# Interface swaps in a minibinder against beta-agarase AgaB34

The target is beta-agarase AgaB34 from Streptomycetaceae, or possibly one domain of it. Its site consists of strands and loops that offer backbone hydrogen bonds, hydrophobic surface and several charged side chains.

Target sequence: MRASSKAWRALTVLGMAVAAMAPFTAAQATQAVDIRQGGEFQIRTFADKCFDVRGGGSADDTPIIQYRCTGRFNQRFRILPVGDGEFEIRTFADKCFDVRGGGSADDTPIIQYRCTGGANQRFRILPVGVGEFEIRTFADKCFDVRGGSSADDTPIIQYRCTGGANQRFRIVT

Starting binder, 73 residues: MKDINYNLKEGEEIILSAKKEDGEVYLFIYVKNGKKVLEYYDSNTGITIIYTFSNEKKFKRMLKELIEYLEKD

Predicted starting complex, target first:
Amino acid sequence: MRASSKAWRALTVLGMAVAAMAPFTAAQATQAVDIRQGGEFQIRTFADKCFDVRGGGSADDTPIIQYRCTGRFNQRFRILPVGDGEFEIRTFADKCFDVRGGGSADDTPIIQYRCTGGANQRFRILPVGVGEFEIRTFADKCFDVRGGSSADDTPIIQYRCTGGANQRFRIVT
Amino acid sequence: MKDINYNLKEGEEIILSAKKEDGEVYLFIYVKNGKKVLEYYDSNTGITIIYTFSNEKKFKRMLKELIEYLEKD
């Protein structure tokens, strides 16, 4: 991974030259998370719980919920770049996170569904705090833990972006 | 950041950085294989996100959002 080599870079900007780069530190990297390259991740909520394919179901229309972190396959996801700053999020069943029915309304559930390449299965992942991310839908809305609940079995939905804790997630290996 | 020309050629790179409470965040802006790239790096967490773009409008949108995050105290 590239993280450890970024401590020092020669900076050249059009019309600017910075020659004062002194590579006197090569920071030993903590383990880098490189979402571009795929790999499997947990997506953790504000309640320190995990995104979960309900019941370990493999069928289309299976809801994505918040649930206590178990480490099981139905709580591990592949986050794959699909161009133009967007990502698919794939489940253990080789299916995709999906905004149900392509709906643009608040309260539309996030489900597992066969991968179609459709806009409602492509998401932007944006840093909004130290180690915190918003996941934005094609409707320019946010993944949201419904009602701000900390309970198991709480649905993950699409909702207008509020900046609230229930719309901020950590992505961990 | 407002006065920077982001119309880069292959081999050119812009590096922006900002101090955050627990470390620095970096945004590397470059062209690779004819596509514009935004590479976000958080030195405290080690998290890297690489965004690639063929669409200029989508690149500019993401760039604006990342710069706004960098400028946020």

All structures and effects on binding are computed estimates that have not been tested experimentally.

Initially, binder strand 4 hydrogen-bonds to the backbone of target V33, I35, D84 and G85 and lies against target F87 and F133. The binder helix meets the target around R124 to G129. Each mutant is made from, and compared with, the best design so far, called the reference. Residues belong to the binder unless assigned to the target.

## Strand 4 and its surroundings

Y to M at position 51 is predicted to reduce affinity relative to the reference. Both side chains rest on target G85 and F87, but methionine cannot replace the tyrosine's hydrogen bond to the backbone of target I125. Losing that bond probably contributes, and Y51 stays.

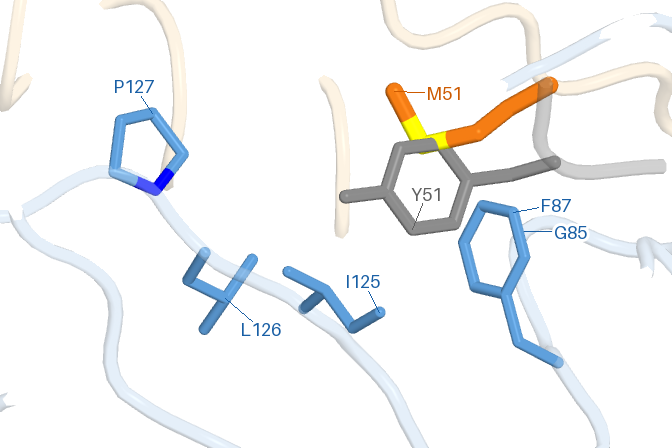
Y to M at position 51, with the old side chain gray, the new one orange, and target G85, F87 and I125 to P127 blue. In every panel, a dashed line is a polar contact in that particular model; only those that persist from model to model count as bonds in the text.

A mutant with I to V at position 15, F to Y at 53 and E to R at 65 registers lower predicted affinity. E65 forms salt bridges with target R124 and R136, whereas arginine puts a positive charge beside them, a plausible penalty despite its new bridge to target D140. Y53 preserves the existing contacts, and V15 only grazes target R9. None of the swaps is kept.

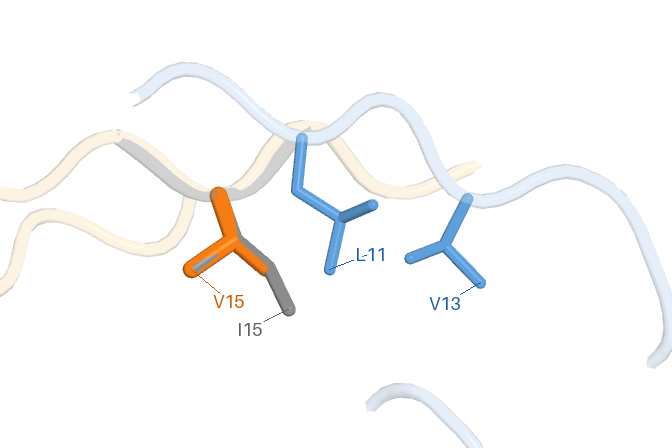
I to V at position 15 near target L11 and V13, with the old binder overlaid on the new pose.

The computed effect of G to Q at position 46 is neutral. Both residues merely brush the target around V33, suggesting that the added side chain finds little to engage. The reference is unchanged.

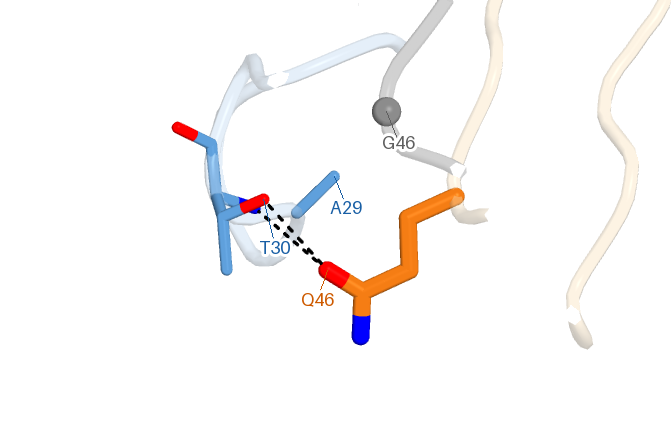
G to Q at position 46, with target A29 and T30.

With F to E at position 28, Y to A at 51 and F to W at 53, the target is predicted to be engaged far worse. The original rings contact target K6, D84, G85 and F87, and alanine removes both the ring and the hydroxyl of Y51. The mutant cannot be placed reliably, so it is dropped with the cause unresolved.

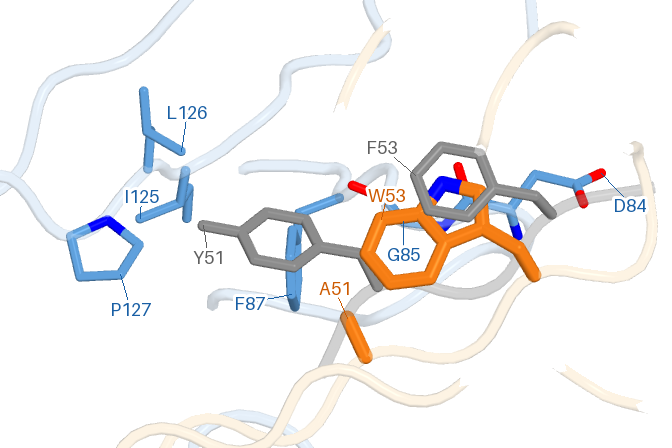
Y to A at position 51 and F to W at 53, with target D84, G85, F87 and I125.

The binder with E to S at position 13, Y to L at 51 and S to T at 54 is a far weaker predicted hit and is discarded. S13 loses the salt bridge to target R9, while T54 keeps the backbone bond to target D84. Leucine, like methionine, retains packing but lacks the bond to target I125. Backbone bonds to target I35 and G85 also disappear, suggesting a looser strand 4.

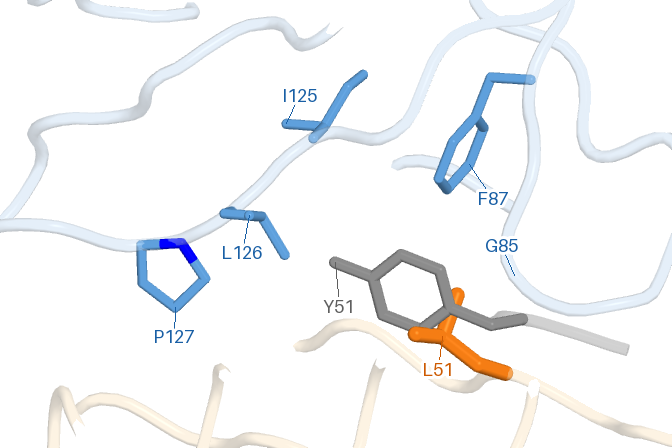
Y to L at position 51, with target G85, F87 and I125 to P127.

## The loop before strand 4 and the adjoining sheet

Under the swap of T to V at position 45, interaction with the target is expected to be favored. Threonine only skims target G131, whereas valine packs against it, and E21 and N44 settle onto target V130. Replacing a hydroxyl with a methyl plausibly suits this nonpolar loop. Although the backbone bond from T48 to target I35 is lost, this mutant becomes the reference.

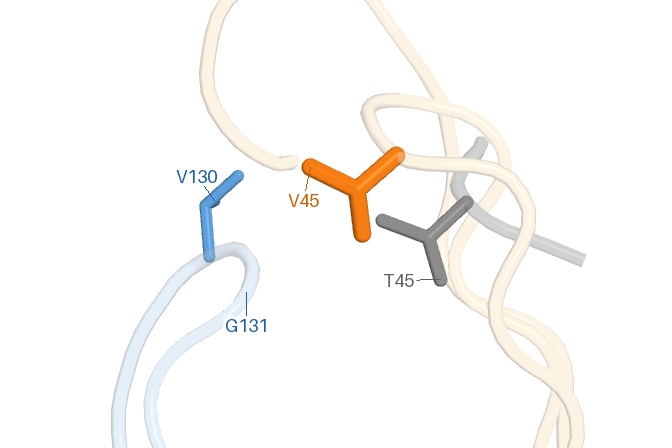
T to V at position 45, with target V130 and G131.

Combining K to I at position 20, Y to A at 30 and I to Y at 50 is predicted to reduce affinity sharply. The original residues touch the target lightly at most, and the mutant has no dependable pose, so contacts do not explain the loss. The reference stands.

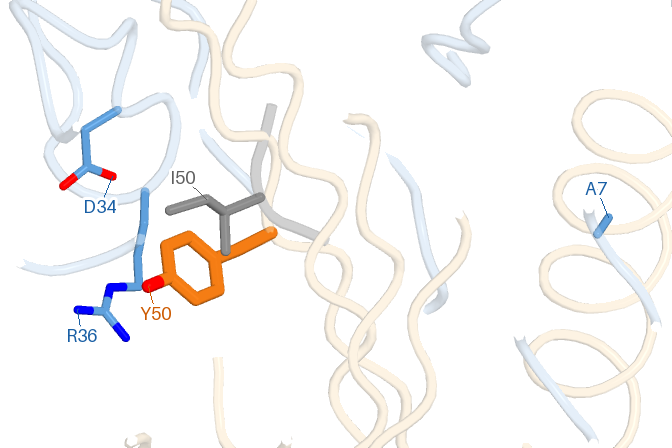
I to Y at position 50, with target A7, D34 and R36.

For E to L at position 39, F to S at 53 and E to Q at 65, predicted affinity is far down. No reliable complex emerges, and the swaps are dropped. E39 has no stable partner in the reference, so likelier causes are removing the ring that covers target D84 and G85 and the charge that pairs with target R124 and R136.

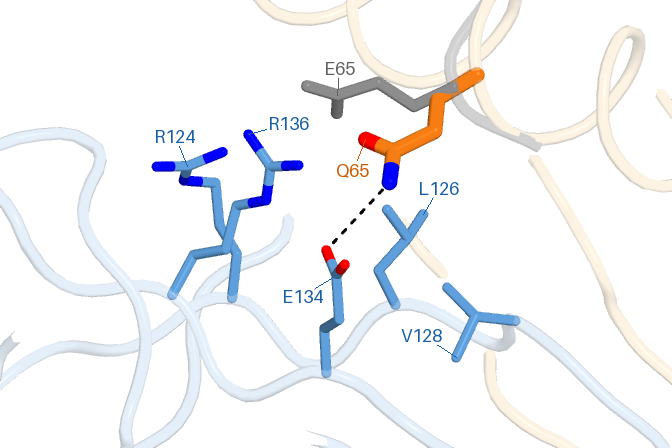
E to Q at position 65, with target R124, L126 and R136.

The modeled effect of E to G at position 21, F to Y at 28 and G to E at 46 is neutral. E46 gains a backbone hydrogen bond with target V33, G21 loses most of the contact with target V130, and Y28 makes only glancing contacts. Gain and loss may cancel, and the mutant is not adopted.

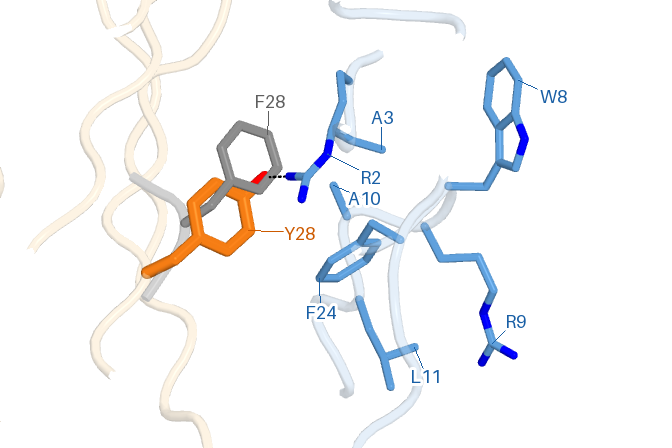
F to Y at position 28, with target A3, R9 and F24 among the surrounding residues.

With E to Q at position 12, E to L at 13 and I to T at 49, predicted engagement is far worse. The glutamates make little contact in the reference, but I49 sits against target I35, F87 and F133. A smaller, polar threonine probably suits that patch poorly, although no trustworthy pose confirms this. All three are rejected.

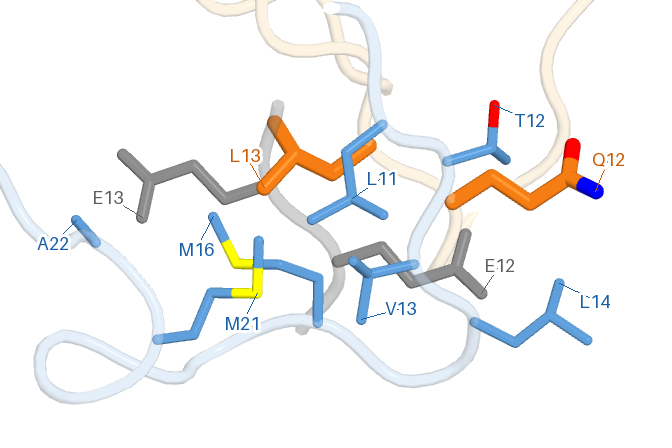
E to Q at position 12 and E to L at 13, with target L11 to L14, M16, M21 and A22.

## The helix and the sheet edges

The binder with E to I at position 13, F to L at 28 and R to K at 61 is a comparable predicted hit. I13 reaches target V18, and position 28 still lacks a stable partner. K61 forms a salt bridge with target D140 but remains a positive charge near target R124. The new contacts bring no evident net benefit, so the reference stays.

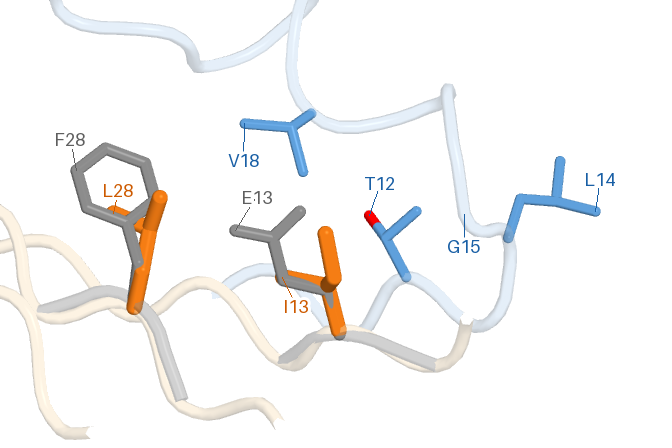
E to I at position 13 and F to L at 28, with target T12, L14, G15 and V18 and the old binder overlaid on the new pose.

Under K to L at position 2, the interaction is expected to be unaffected. Neither residue contacts the target consistently from this terminal loop, and the swap is not retained.

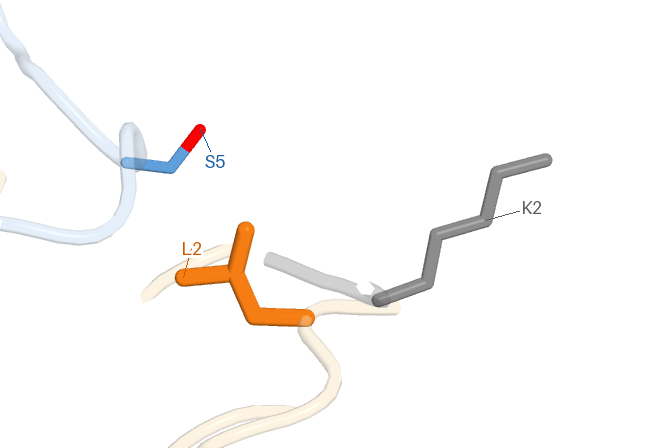
K to L at position 2, with target S5.

Together, E to L at position 39, F to H at 53 and L to E at 66 are predicted to reduce affinity greatly. Glutamate puts a charge where leucine meets target P127, and histidine makes the ring over target D84 and G85 more polar. Either could disrupt packing, but the mutant's placement is too uncertain to tell. It is set aside.

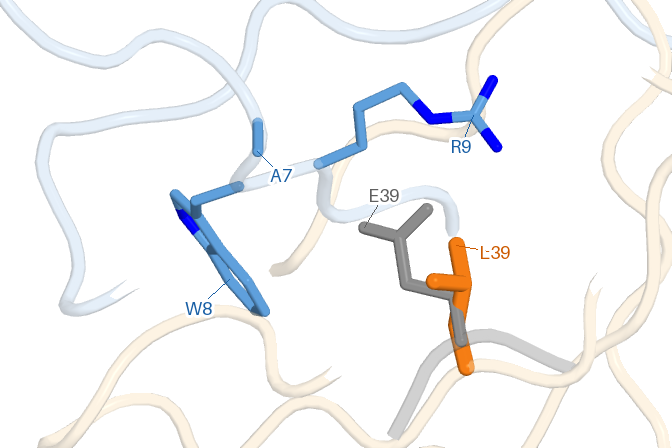
E to L at position 39 near target A7, W8 and R9, with the mutant overlaid on the earlier pose.

For I to T at position 15, G to D at 46 and I to V at 50, predicted affinity is up. Light contacts on strand 4 become firmer: D46 rests on target A32 and forms a backbone bond with target V33, while V50 lies against target R36. T48 regains its bond to target I35, and position 15 remains peripheral. Better strand pairing is a plausible reason, though no single swap can be credited. This mutant becomes the reference.

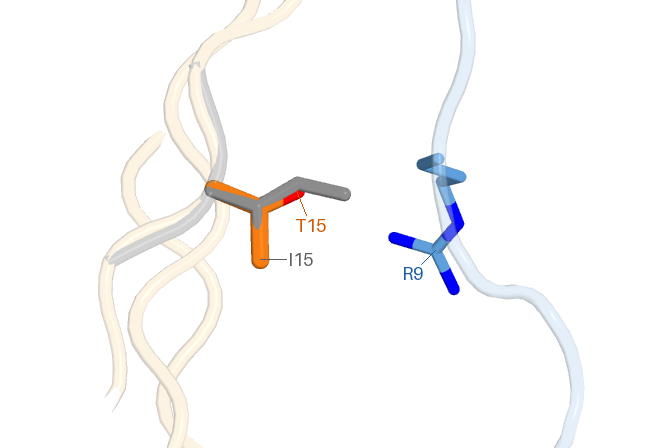
I to T at position 15 near target R9, with the old binder overlaid on the new pose.

## The face toward the target's N-terminal segment

The computed effect of E to M at position 13 is neutral. A salt bridge with target R9 gives way to faint contact with target V13, while Y26 and Y41 gain packing against target F24. The bridge appears dispensable or compensated, and the reference is retained.

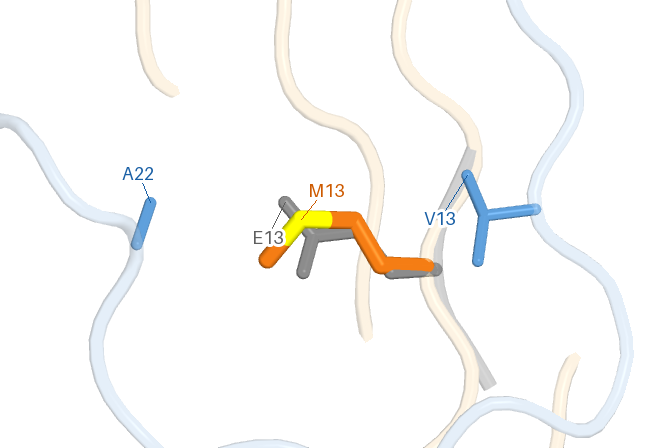
E to M at position 13 near target V13 and A22, with the old binder overlaid on the new pose.

With I to T at position 14, L to F at 66 and L to H at 70, modeled engagement is far worse. T14 loses the packing against target A3, yet F66 covers target L126 as well as P127, and H70 reaches target W8. These contacts do not readily explain the drop, though replacing two hydrophobic residues with polar ones may unsettle the binder's fold. None is carried forward.

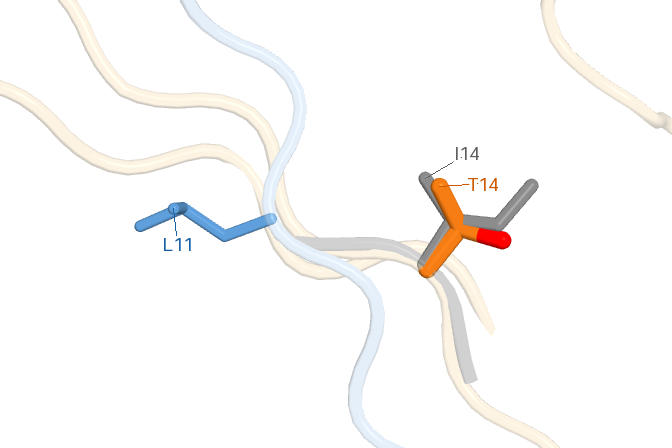
I to T at position 14 near target L11, with the old binder overlaid on the new pose.

The binder with S to A at position 17 is predicted to match the reference, which stays. Serine has no lasting target contact from strand 1, and alanine only grazes target W8.

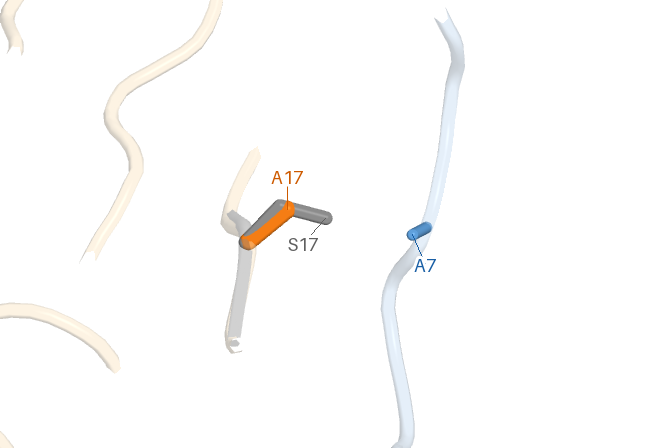
S to A at position 17 near target A7, with the old binder overlaid on the new pose.

Under F to I at position 28, D to W at 42 and T to Y at 52, interaction is expected to be strongly disfavored. I28 loses the contact with target R9, while Y52 keeps the backbone bonds to target D84 and G85. W42 packs against target V130 as E21 and N44 lose their hold on it, suggesting that the bulky ring displaces them. The swaps cannot be judged separately and are not kept.

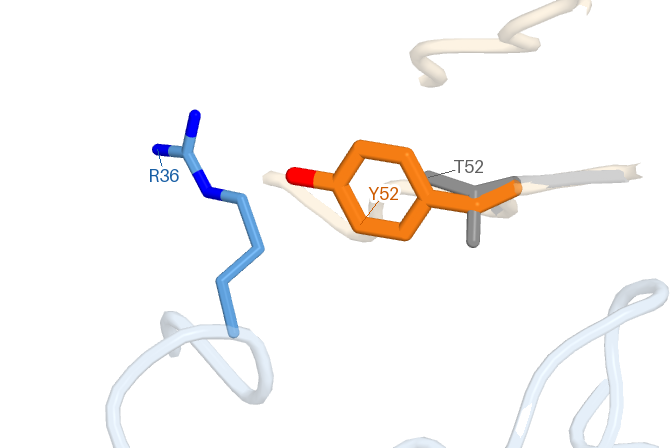
T to Y at position 52 near target R36, with the old binder overlaid on the new pose.

## The whole interface

The best design carries I to T at position 15, T to V at 45, G to D at 46 and I to V at 50. It is predicted to bind far better than the starting binder, and its interface is modeled with confidence.

Final sequence: MKDINYNLKEGEEITLSAKKEDGEVYLFIYVKNGKKVLEYYDSNVDITIVYTFSNEKKFKRMLKELIEYLEKD

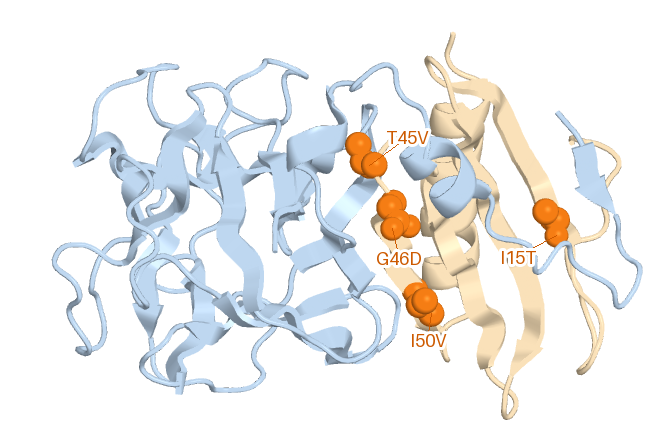
The final complex, with the target pale blue, the binder pale orange and side chains that differ from the start as orange spheres.

The predictions favor a binder whose strand 4 pairs with the target backbone through positions 46, 48 and 52. Hydrophobic I47 and I49 cover target V33, I35, F87 and F133, and F53 lies over target D84 and G85. Single swaps support two choices most directly: tyrosine at 51, which both packs and hydrogen-bonds to target I125, and a small nonpolar valine at 45, against target G131. D46 and V50 are favored as a set with T15.

On the helix, combined swaps suggest keeping an acid at 65 for target R124 and R136, and leucine at 66 for target P127. The predictions argue against positive charge at 65, polar replacements at 49, 53 or 66, and added bulk at 42 or 50, although each appears only alongside other swaps. Changes at positions 2, 13 and 17, near the target's N-terminal segment, where contacts vary from pose to pose, offer no predicted gain.